User: My target is a LON peptidase substrate-binding domain-containing protein from Alphaproteobacteria, possibly just one domain of it. Where does my 85-residue minibinder sit?

Target: MKKLPDIIPLFPLTGAILLPKGYLPLNIFEPRYIEMVEAAHDSDGIIGMIQPKGARISNTRDNNDLYGTAKRGRPIYKTGCAGLITKMETIGENQYLVILNGISRFEILEELPMVNSYREARVSNANFSEDGNEKPLTDKKLKERYLSSLKKYFNRFNMDINPSDFSDISDEEIINSMAMICPFDSAEKQLIIETSTLTDRAKLMIKIIDFNLLQHDIASEGNLH

Starting binder: NVIKILLKIIARFNSDNGDDPAESLSPLTEELEDLIKKLFKAVEEGDEEEIEEVIEAIEELSDEQKQLAISFLQFFLFFQRKKNN

Computed backbone of the complex, before any changes:
């Protein structure tokens, strides 16, 4: 089990999820998030990727100036993924290219009071002890169906993938990376993050793909009528 | 270097001030397909001026088409990284 710090900074971002063994490039330019990545880089290098949920809170008058209290942004999901900063490069004026490698999923136990300009939480990865070291799928038919579903999915976009393109890549990296890459909506990606085992994530992704392909076929037939 | 170029392009779309992604999948349009082909060729040739021109055109597309473009770029990055391992 990969050890996480008890408290990690949070980077809320809709739709761009992270999973173990994933590879996530980020452009960091907001002053608060520059502070966050600099502080993490000088310490354990850990950033907690998390999705906000629900609609953005409408712009309300901020009382911070009157009483020194910070208000929180959008509500966030409870499950996210910790990423390790493996590259941090200045790009242009006051911007970083930051590369995160996915280490382990986590659950938020408690969001901390705002001390910095960015959110922080006490976290646990106890329920994700196999993350980063998940065993290969033992069901060969499931893996074949998974790769076949991916092939059909990307053929819809005129992209041909060959199963041999995955031959030297672990099942965990394939399934988690494709969950990050595929243009699933943010709720579908969140459901994948919250799905505990690699086997069940593969099965869930097949269902999502099959549903999207069916909806595409129905829409195409309707347009022709 | 193709990987370095792809990293900068993809990171541009993974910013902390982005709008929520599209909720539904759109068909690939001829416009997006042509832009992706131009982008991949420009990246392989290292033509920075053409790369910026194509990215600006992609940014003018609908949110649904931009989401597809990001997925294509991430897909290319994934396999380019594996080629260099």
């Amino acid at each position: 089990m990969k050890k996480l710090p008890d408290i990690i900074p949070l980077f809320p971002l809709t739709g761009a999820i992270l999973l173990p063994k994933g590879y996530l490039p980020l452009n960091i330019f907001e002053p608060r998030y520059i502070e966050m990545v600099e502080a993490a880089h000088d310490s354990d290098g850990i950033i907690g990727m998390i999705q906000p949920k629900g609609a953005r809170i409408s712009n309300t008058r901020d009382n911070n100036d009157l009483y020194g209290t910070a208000k929180r942004g959008r509500p966030i999901y409870k499950t996210g993924c910790a990423g390790l900063i493996t590259k941090m490069e200045t790009i242009g004026e006051n911007q970083y290219l930051v590369i995160l490698n996915g280490i382990s999923r986590f659950e938020i136990l408690e969001e901390l009071p705002m001390v910095n300009s960015y959110r922080e939480a006490r976290v646990s990865n106890a329920n994700f002890s196999e993350d980063g070291n998940e065993k290969p799928l033992t069901d060969k038919k499931l893996k074949e169906r998974y790769l076949s579903s991916l092939k059909k999915y990307f053929n819809r976009f005129n992209m041909d993938i060959n199963p041999s393109d995955f031959s030297d890549i672990s099942d965990e990296e394939i399934i988690n990376s494709m969950a990050m890459i595929c243009p699933f909506d943010s709720a579908e990606k969140q459901l994948i993050i919250e799905t505990s085992t690699l086997t069940d994530r593969a099965k869930l992704m097949i269902k999502i793909i099959d549903f999207n392909l069916l909806q595409h076929d129905i829409a195409s037939e309707g347009n022709l009528h | 270097n193709v990987i370095k170029i792809l990293l900068k392009i993809i990171a541009r779309f993974n910013s902390d001030n982005g709008d929520d992604p599209a909720e539904s999948l759109s068909p690939l349009t001829e416009e997006l397909e042509d832009l992706i082909k131009k982008l991949f060729k420009a990246v392989e040739e290292g033509d920075e001026e053409e790369i910026e021109e194509v990215i600006e055109a992609i940014e003018e597309l609908s949110d649904e088409q931009k989401q597809l473009a990001i997925s294509f770029l991430q897909f290319f990055l994934f396999f380019q990284r594996k080629k260099n391992n």

Reply: Its first helix and the following loop lie along the target strand around P25 and N27. Its fourth helix faces a largely hydrophobic surface including target F157, M159, I181 and P183. All structures and binding effects here are computed, not measured. Each mutant is compared with the template, the best design so far.

User: Binder loop residue D16 touches target F11, Y33 and the like-charged E30. Is predicted binding preserved, improved or reduced following D16Y?

Reply: Reduced. Y16 meets target L13 instead, the binder shifts, and its A11 and N14 lose backbone hydrogen bonds with target N27. The bulky ring probably displaces the loop, outweighing any relief from charge repulsion.

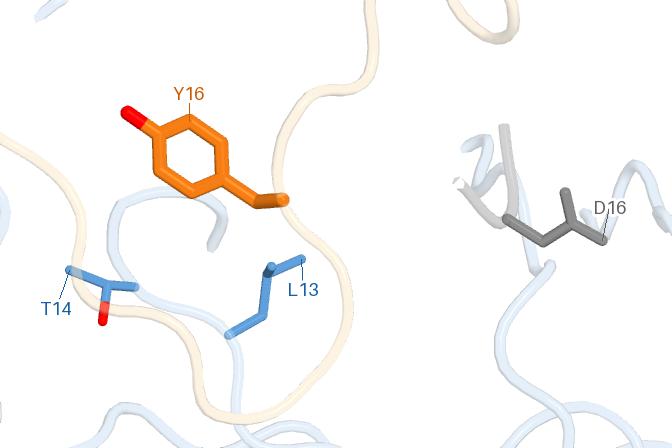
D16Y near target L13 and T14, with the old binder overlaid on the new pose; old side chains are gray, new ones orange and target residues blue. Each close-up shows one of several predicted models, with close polar atoms joined by dashes; only those that persist from model to model count as bonds in the text.

User: I36, in the binder's second helix, has no stable target contact. Is modelled binding worse or better with I36N?

Reply: Better. N36 hydrogen-bonds to the backbone of target F157 and rests against M159. The amide seems to supply a polar partner that isoleucine cannot. This mutant becomes the template.

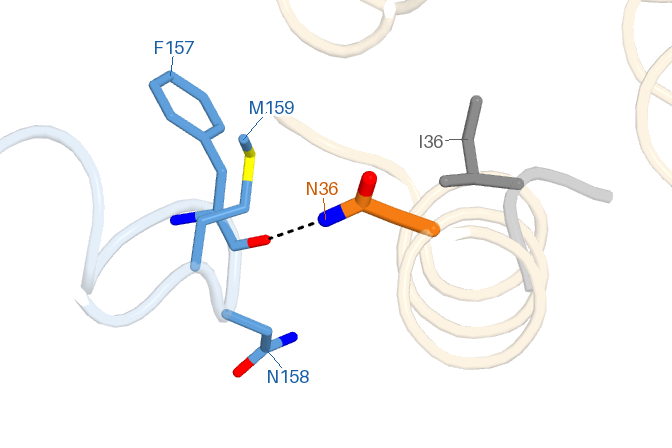
I36N beside target F157, N158 and M159.

User: In this template, binder D16 still lies near target E30 and hydrogen-bonds to the backbone at N27, F29 and E30. What would you anticipate from D16K?

Reply: A predicted decline. K16 finds no lasting partner, and binder N14 loses its backbone bond with target N27. Since tyrosine also loses, the short aspartate probably helps seat this loop despite the nearby acid.

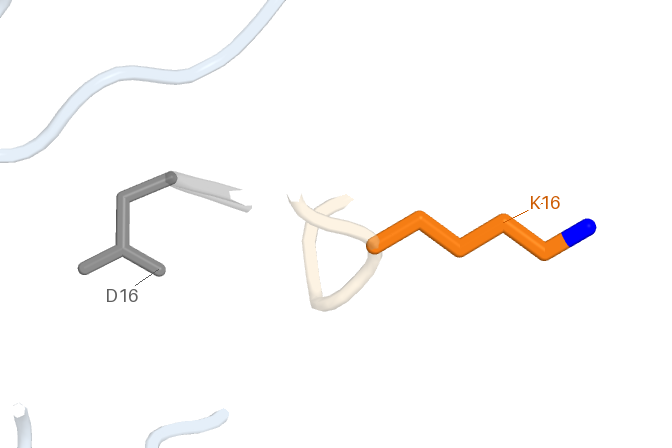
D16K, with the old binder overlaid on the new pose and no target residue close enough to draw.

User: S71, in the binder's fourth helix, hydrogen-bonds to the backbone of target I181 and touches P183. I'm worried S71Q might wreck binding. Should I be?

Reply: Yes, binding is predicted to worsen. Q71 still touches P183, but the hydrogen bond disappears. Glutamine is probably too long to bond with a backbone so close.

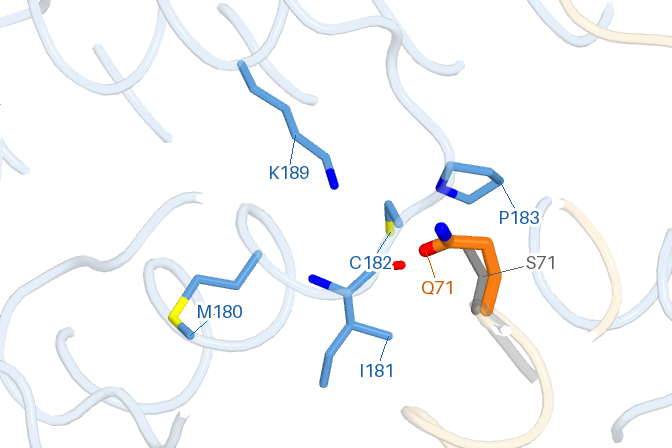
S71Q near target M180, I181, C182 and P183.

User: Binder loop residue L25 touches target P183, and second-helix E33 hydrogen-bonds to target N158. Do L25K and E33K together preserve, improve or reduce predicted binding?

Reply: They improve it, and both enter the template. K25 forms salt bridges with target D185 and E188, while K33 stays against N158 without the hydrogen bond. Complementing that acidic patch is a plausible reason, but neither replacement is tested alone.

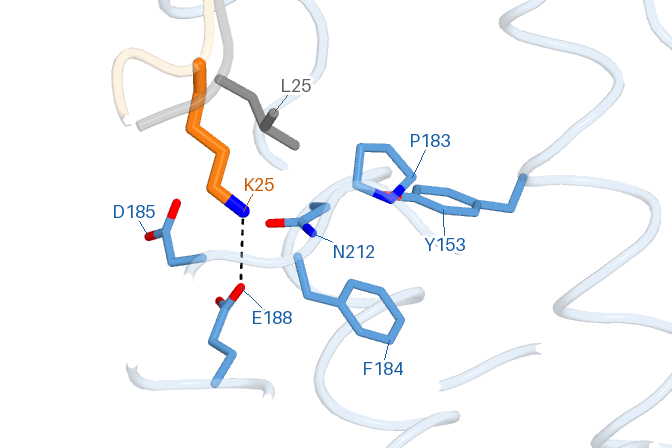
L25K near target P183, D185 and E188.

User: In the binder's loop, N14 hydrogen-bonds to the backbone of target P25 and N27 and touches L26, while D19 has no regular partner. Is modelled binding worse or better with N14Q plus D19T?

Reply: Better, so both are carried forward. Q14 bonds to the backbone at P25 and N27, and T19 remains free. Binder A11 gains a hydrogen bond to target N27, and binder L7 trades target Y23 and I99 for L97. The first helix may sit more favorably, though the credit belongs to the pair.

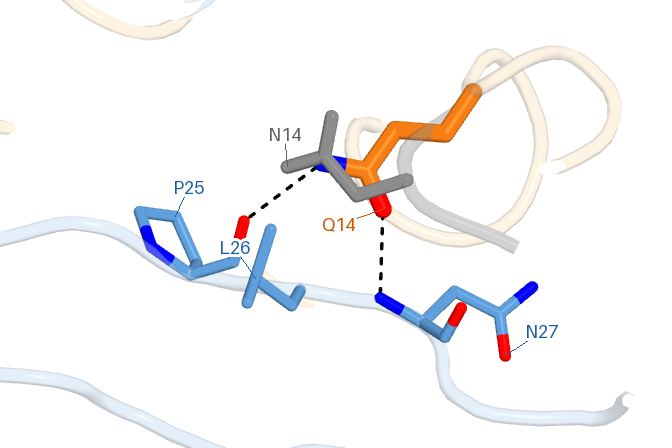
N14Q beside target P25, L26 and N27, with the old binder overlaid on the new pose.

User: Binder S71 still bonds to target I181, and L77, in the same helix, leans on target Y23. What would you anticipate from S71Q with L77H?

Reply: A large predicted decline. Q71 keeps only P183, while H77 still meets Y23. The binder shifts, and its Q14 and N36 lose hydrogen bonds to target N27 and F157, respectively. The fourth helix's fit may therefore affect distant contacts.

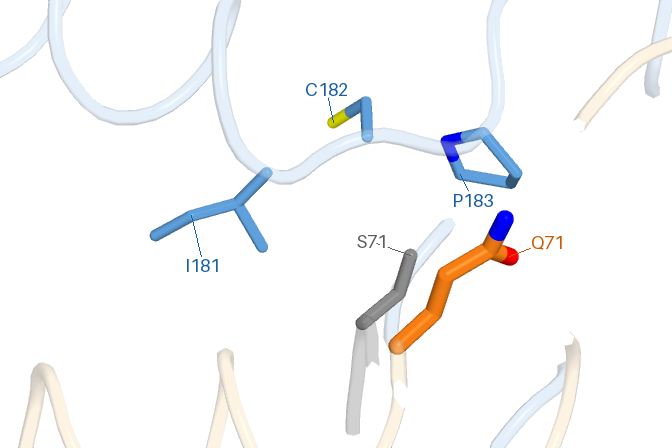
S71Q near target I181, C182 and P183.

User: Should I worry about S71Q alone on this template, where the serine meets target I181 and P183?

Reply: Yes, predicted binding worsens, though less severely. Q71 again touches P183 without bonding to I181. The comparison suggests that L77H adds harm of its own, at least alongside Q71.

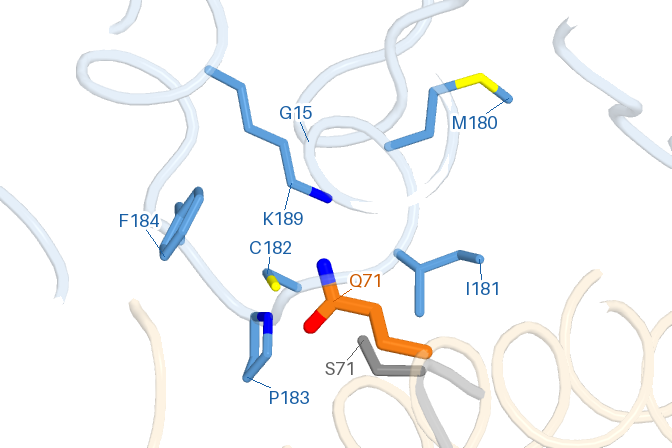
S71Q with target residues including I181, P183 and F184.

User: Binder loop residue L28 rests on target F157. Is predicted binding preserved, improved or reduced following L28F?

Reply: Reduced. F28 touches both R156 and F157 on the target, while binder F78 loses target F166. The ring may be too bulky, but the contacts give no clear explanation.

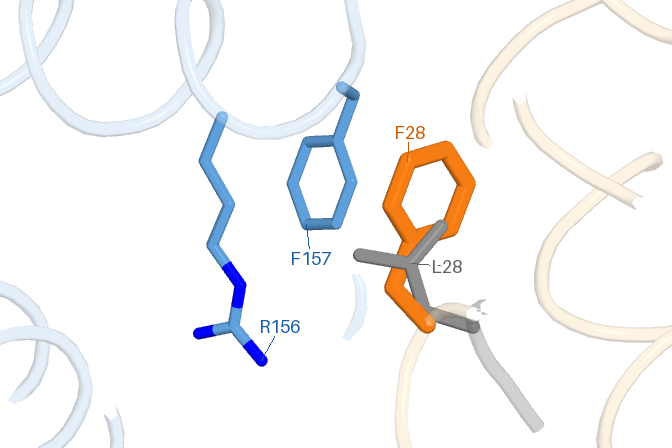
L28F beside target R156 and F157.

User: Binder A22, also in the loop, holds no target contact. Is modelled binding worse or better with A22E plus L28F, replacing the leucine on target F157?

Reply: Worse. E22 reaches target R56, and F28 again meets R156 and F157. In the binder's second helix, K33 loses its hydrogen bond to target N158, N36 leaves M159, and F40 leaves D160. The larger ring may be nudging that helix away.

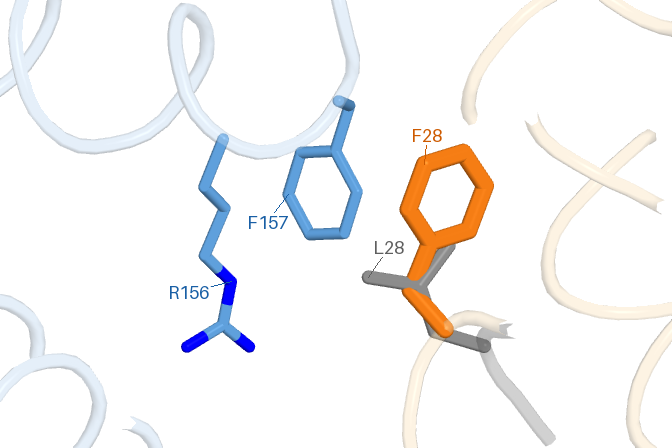
L28F, in the mutant also carrying A22E, beside target R156 and F157.

User: What would you anticipate from A22E alone, replacing just that unengaged alanine?

Reply: Essentially no predicted change, so the template stays. E22 touches target R56, but this probably peripheral contact brings no clear benefit. That points to L28F as the pair's liability.

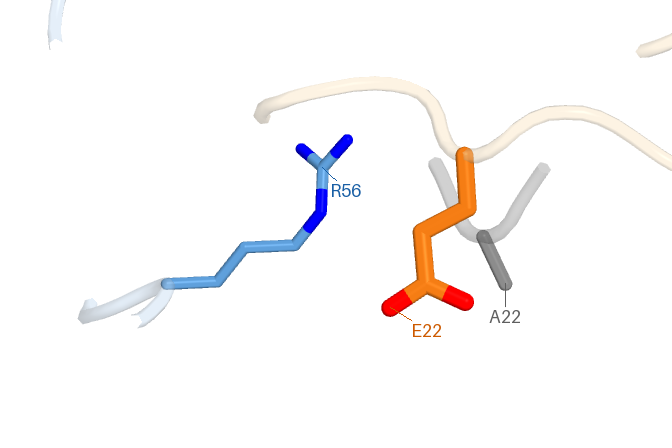
A22E beside target R56.

User: In the binder's fourth helix, F78 nestles among target F166, I169, S177, M178 and I181, and R81 lies against target Y23. Might F78S with R81E wreck binding?

Reply: Yes, binding is predicted to worsen sharply, and the binder can no longer be placed reliably. Serine would leave a hydrophobic pocket largely empty, and glutamate would shorten the side chain at Y23 and reverse its charge. Either could contribute.

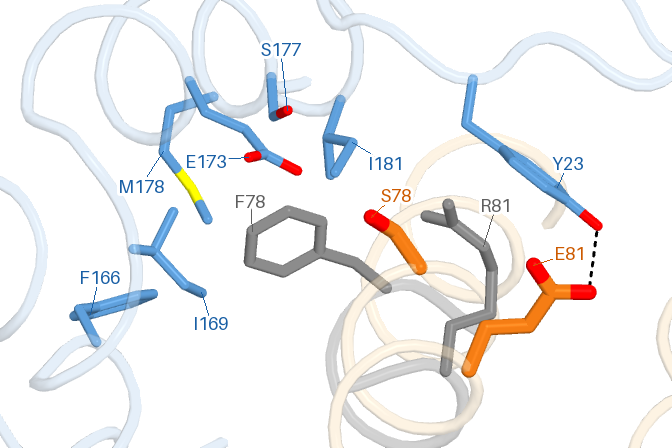
F78S and R81E with target Y23, F166, I169, M178 and I181.

User: Binder loop residue G18 only grazes target L13, and L77 leans on target Y23. Do G18N and L77Q together preserve, improve or reduce predicted binding?

Reply: They reduce it. N18 has no persistent contact, Q77 stays against Y23, and binder A11 and Q14 lose hydrogen bonds to target N27. Losing glycine's flexibility or leucine's hydrophobic surface could be responsible; this mutant cannot separate them.

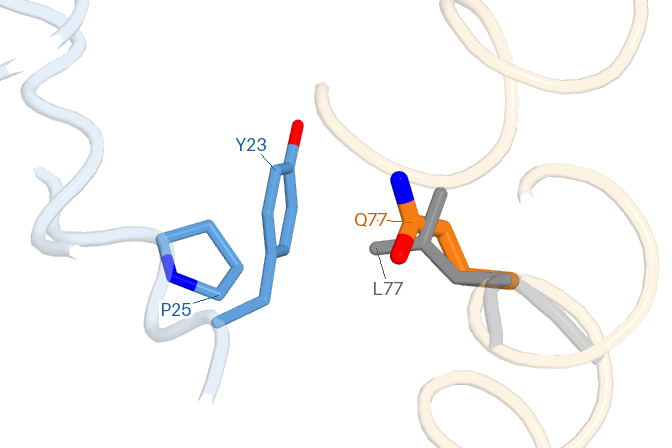
L77Q near target Y23 and P25.

User: Binder R81 lies against target Y23. Is modelled binding worse or better with R81F?

Reply: Far worse. F81 fails to hold Y23, and binder L77 loses it too. Binder N36 and F40 also leave target M159 and D160. Arginine's long, flexible, positive side chain probably suits that tyrosine in a way a rigid ring cannot.

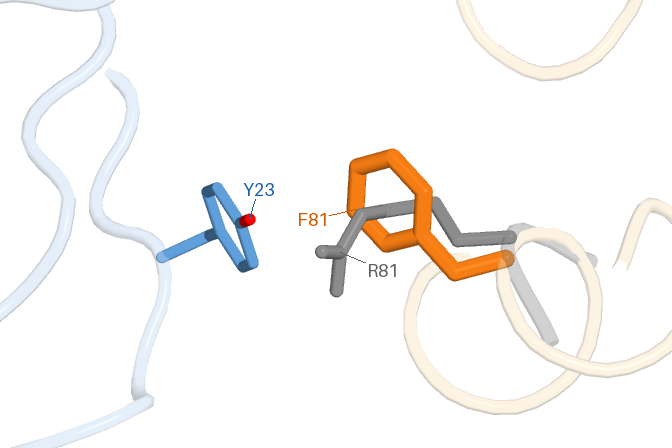
R81F near target Y23.

User: D34, in the binder's second helix, just brushes target N158. What would you anticipate from D34N?

Reply: Essentially no predicted change, and the template stays. N34 likewise skims N158, so the charge here seems unimportant. Binder F78 loses target F166, as with L28F, suggesting that this loss alone matters little.

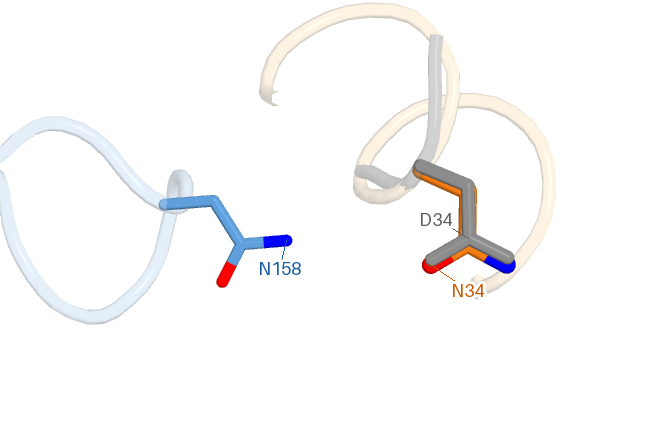
D34N beside target N158.

User: Which design comes out best?

Reply: The template carrying N14Q, D19T, L25K, E33K and I36N. Its modelled interface is confident, and it is predicted to bind far better than the start.

Final binder: NVIKILLKIIARFQSDNGTDPAESKSPLTEELKDLNKKLFKAVEEGDEEEIEEVIEAIEELSDEQKQLAISFLQFFLFFQRKKNN

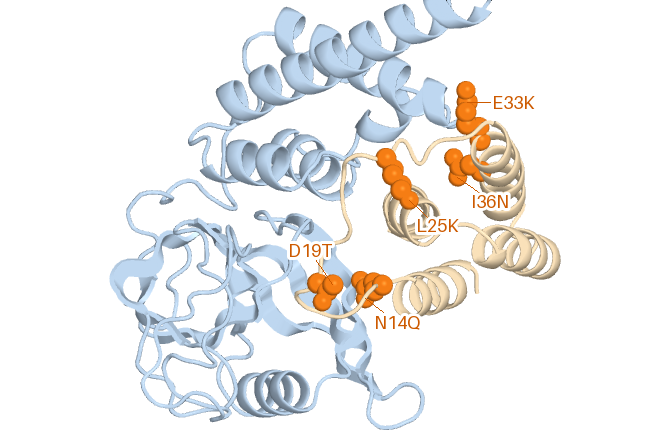
The whole final complex, with the target pale blue, the binder pale orange and side chains differing from the start as orange spheres.

User: What does this target want from a binder?

Reply: The predictions favor an aromatic fourth helix, with binder F72, F75, F78 and F79 covering the hydrophobic surface around target F157, M159, F166 and I181, although only F78 is tested, and only in a pair. They favor small, polar S71 for the backbone of target I181, and R81, probably with L77, against target Y23.

Around that core, they favor backbone hydrogen bonds, from binder N36 to target F157 and from binder Q14 to target P25 and N27, along with aspartate at binder position 16 and leucine at 28. Q14 helps in combination with T19, and K25 with K33, though the K25 salt bridges do not persist in the final model.

The replacements to avoid are tyrosine or lysine at 16, glutamine at 71, phenylalanine at 28 or 81, F78S with R81E, and probably polar residues at 77. An extra contact or a better-looking charge match does not by itself improve predicted binding.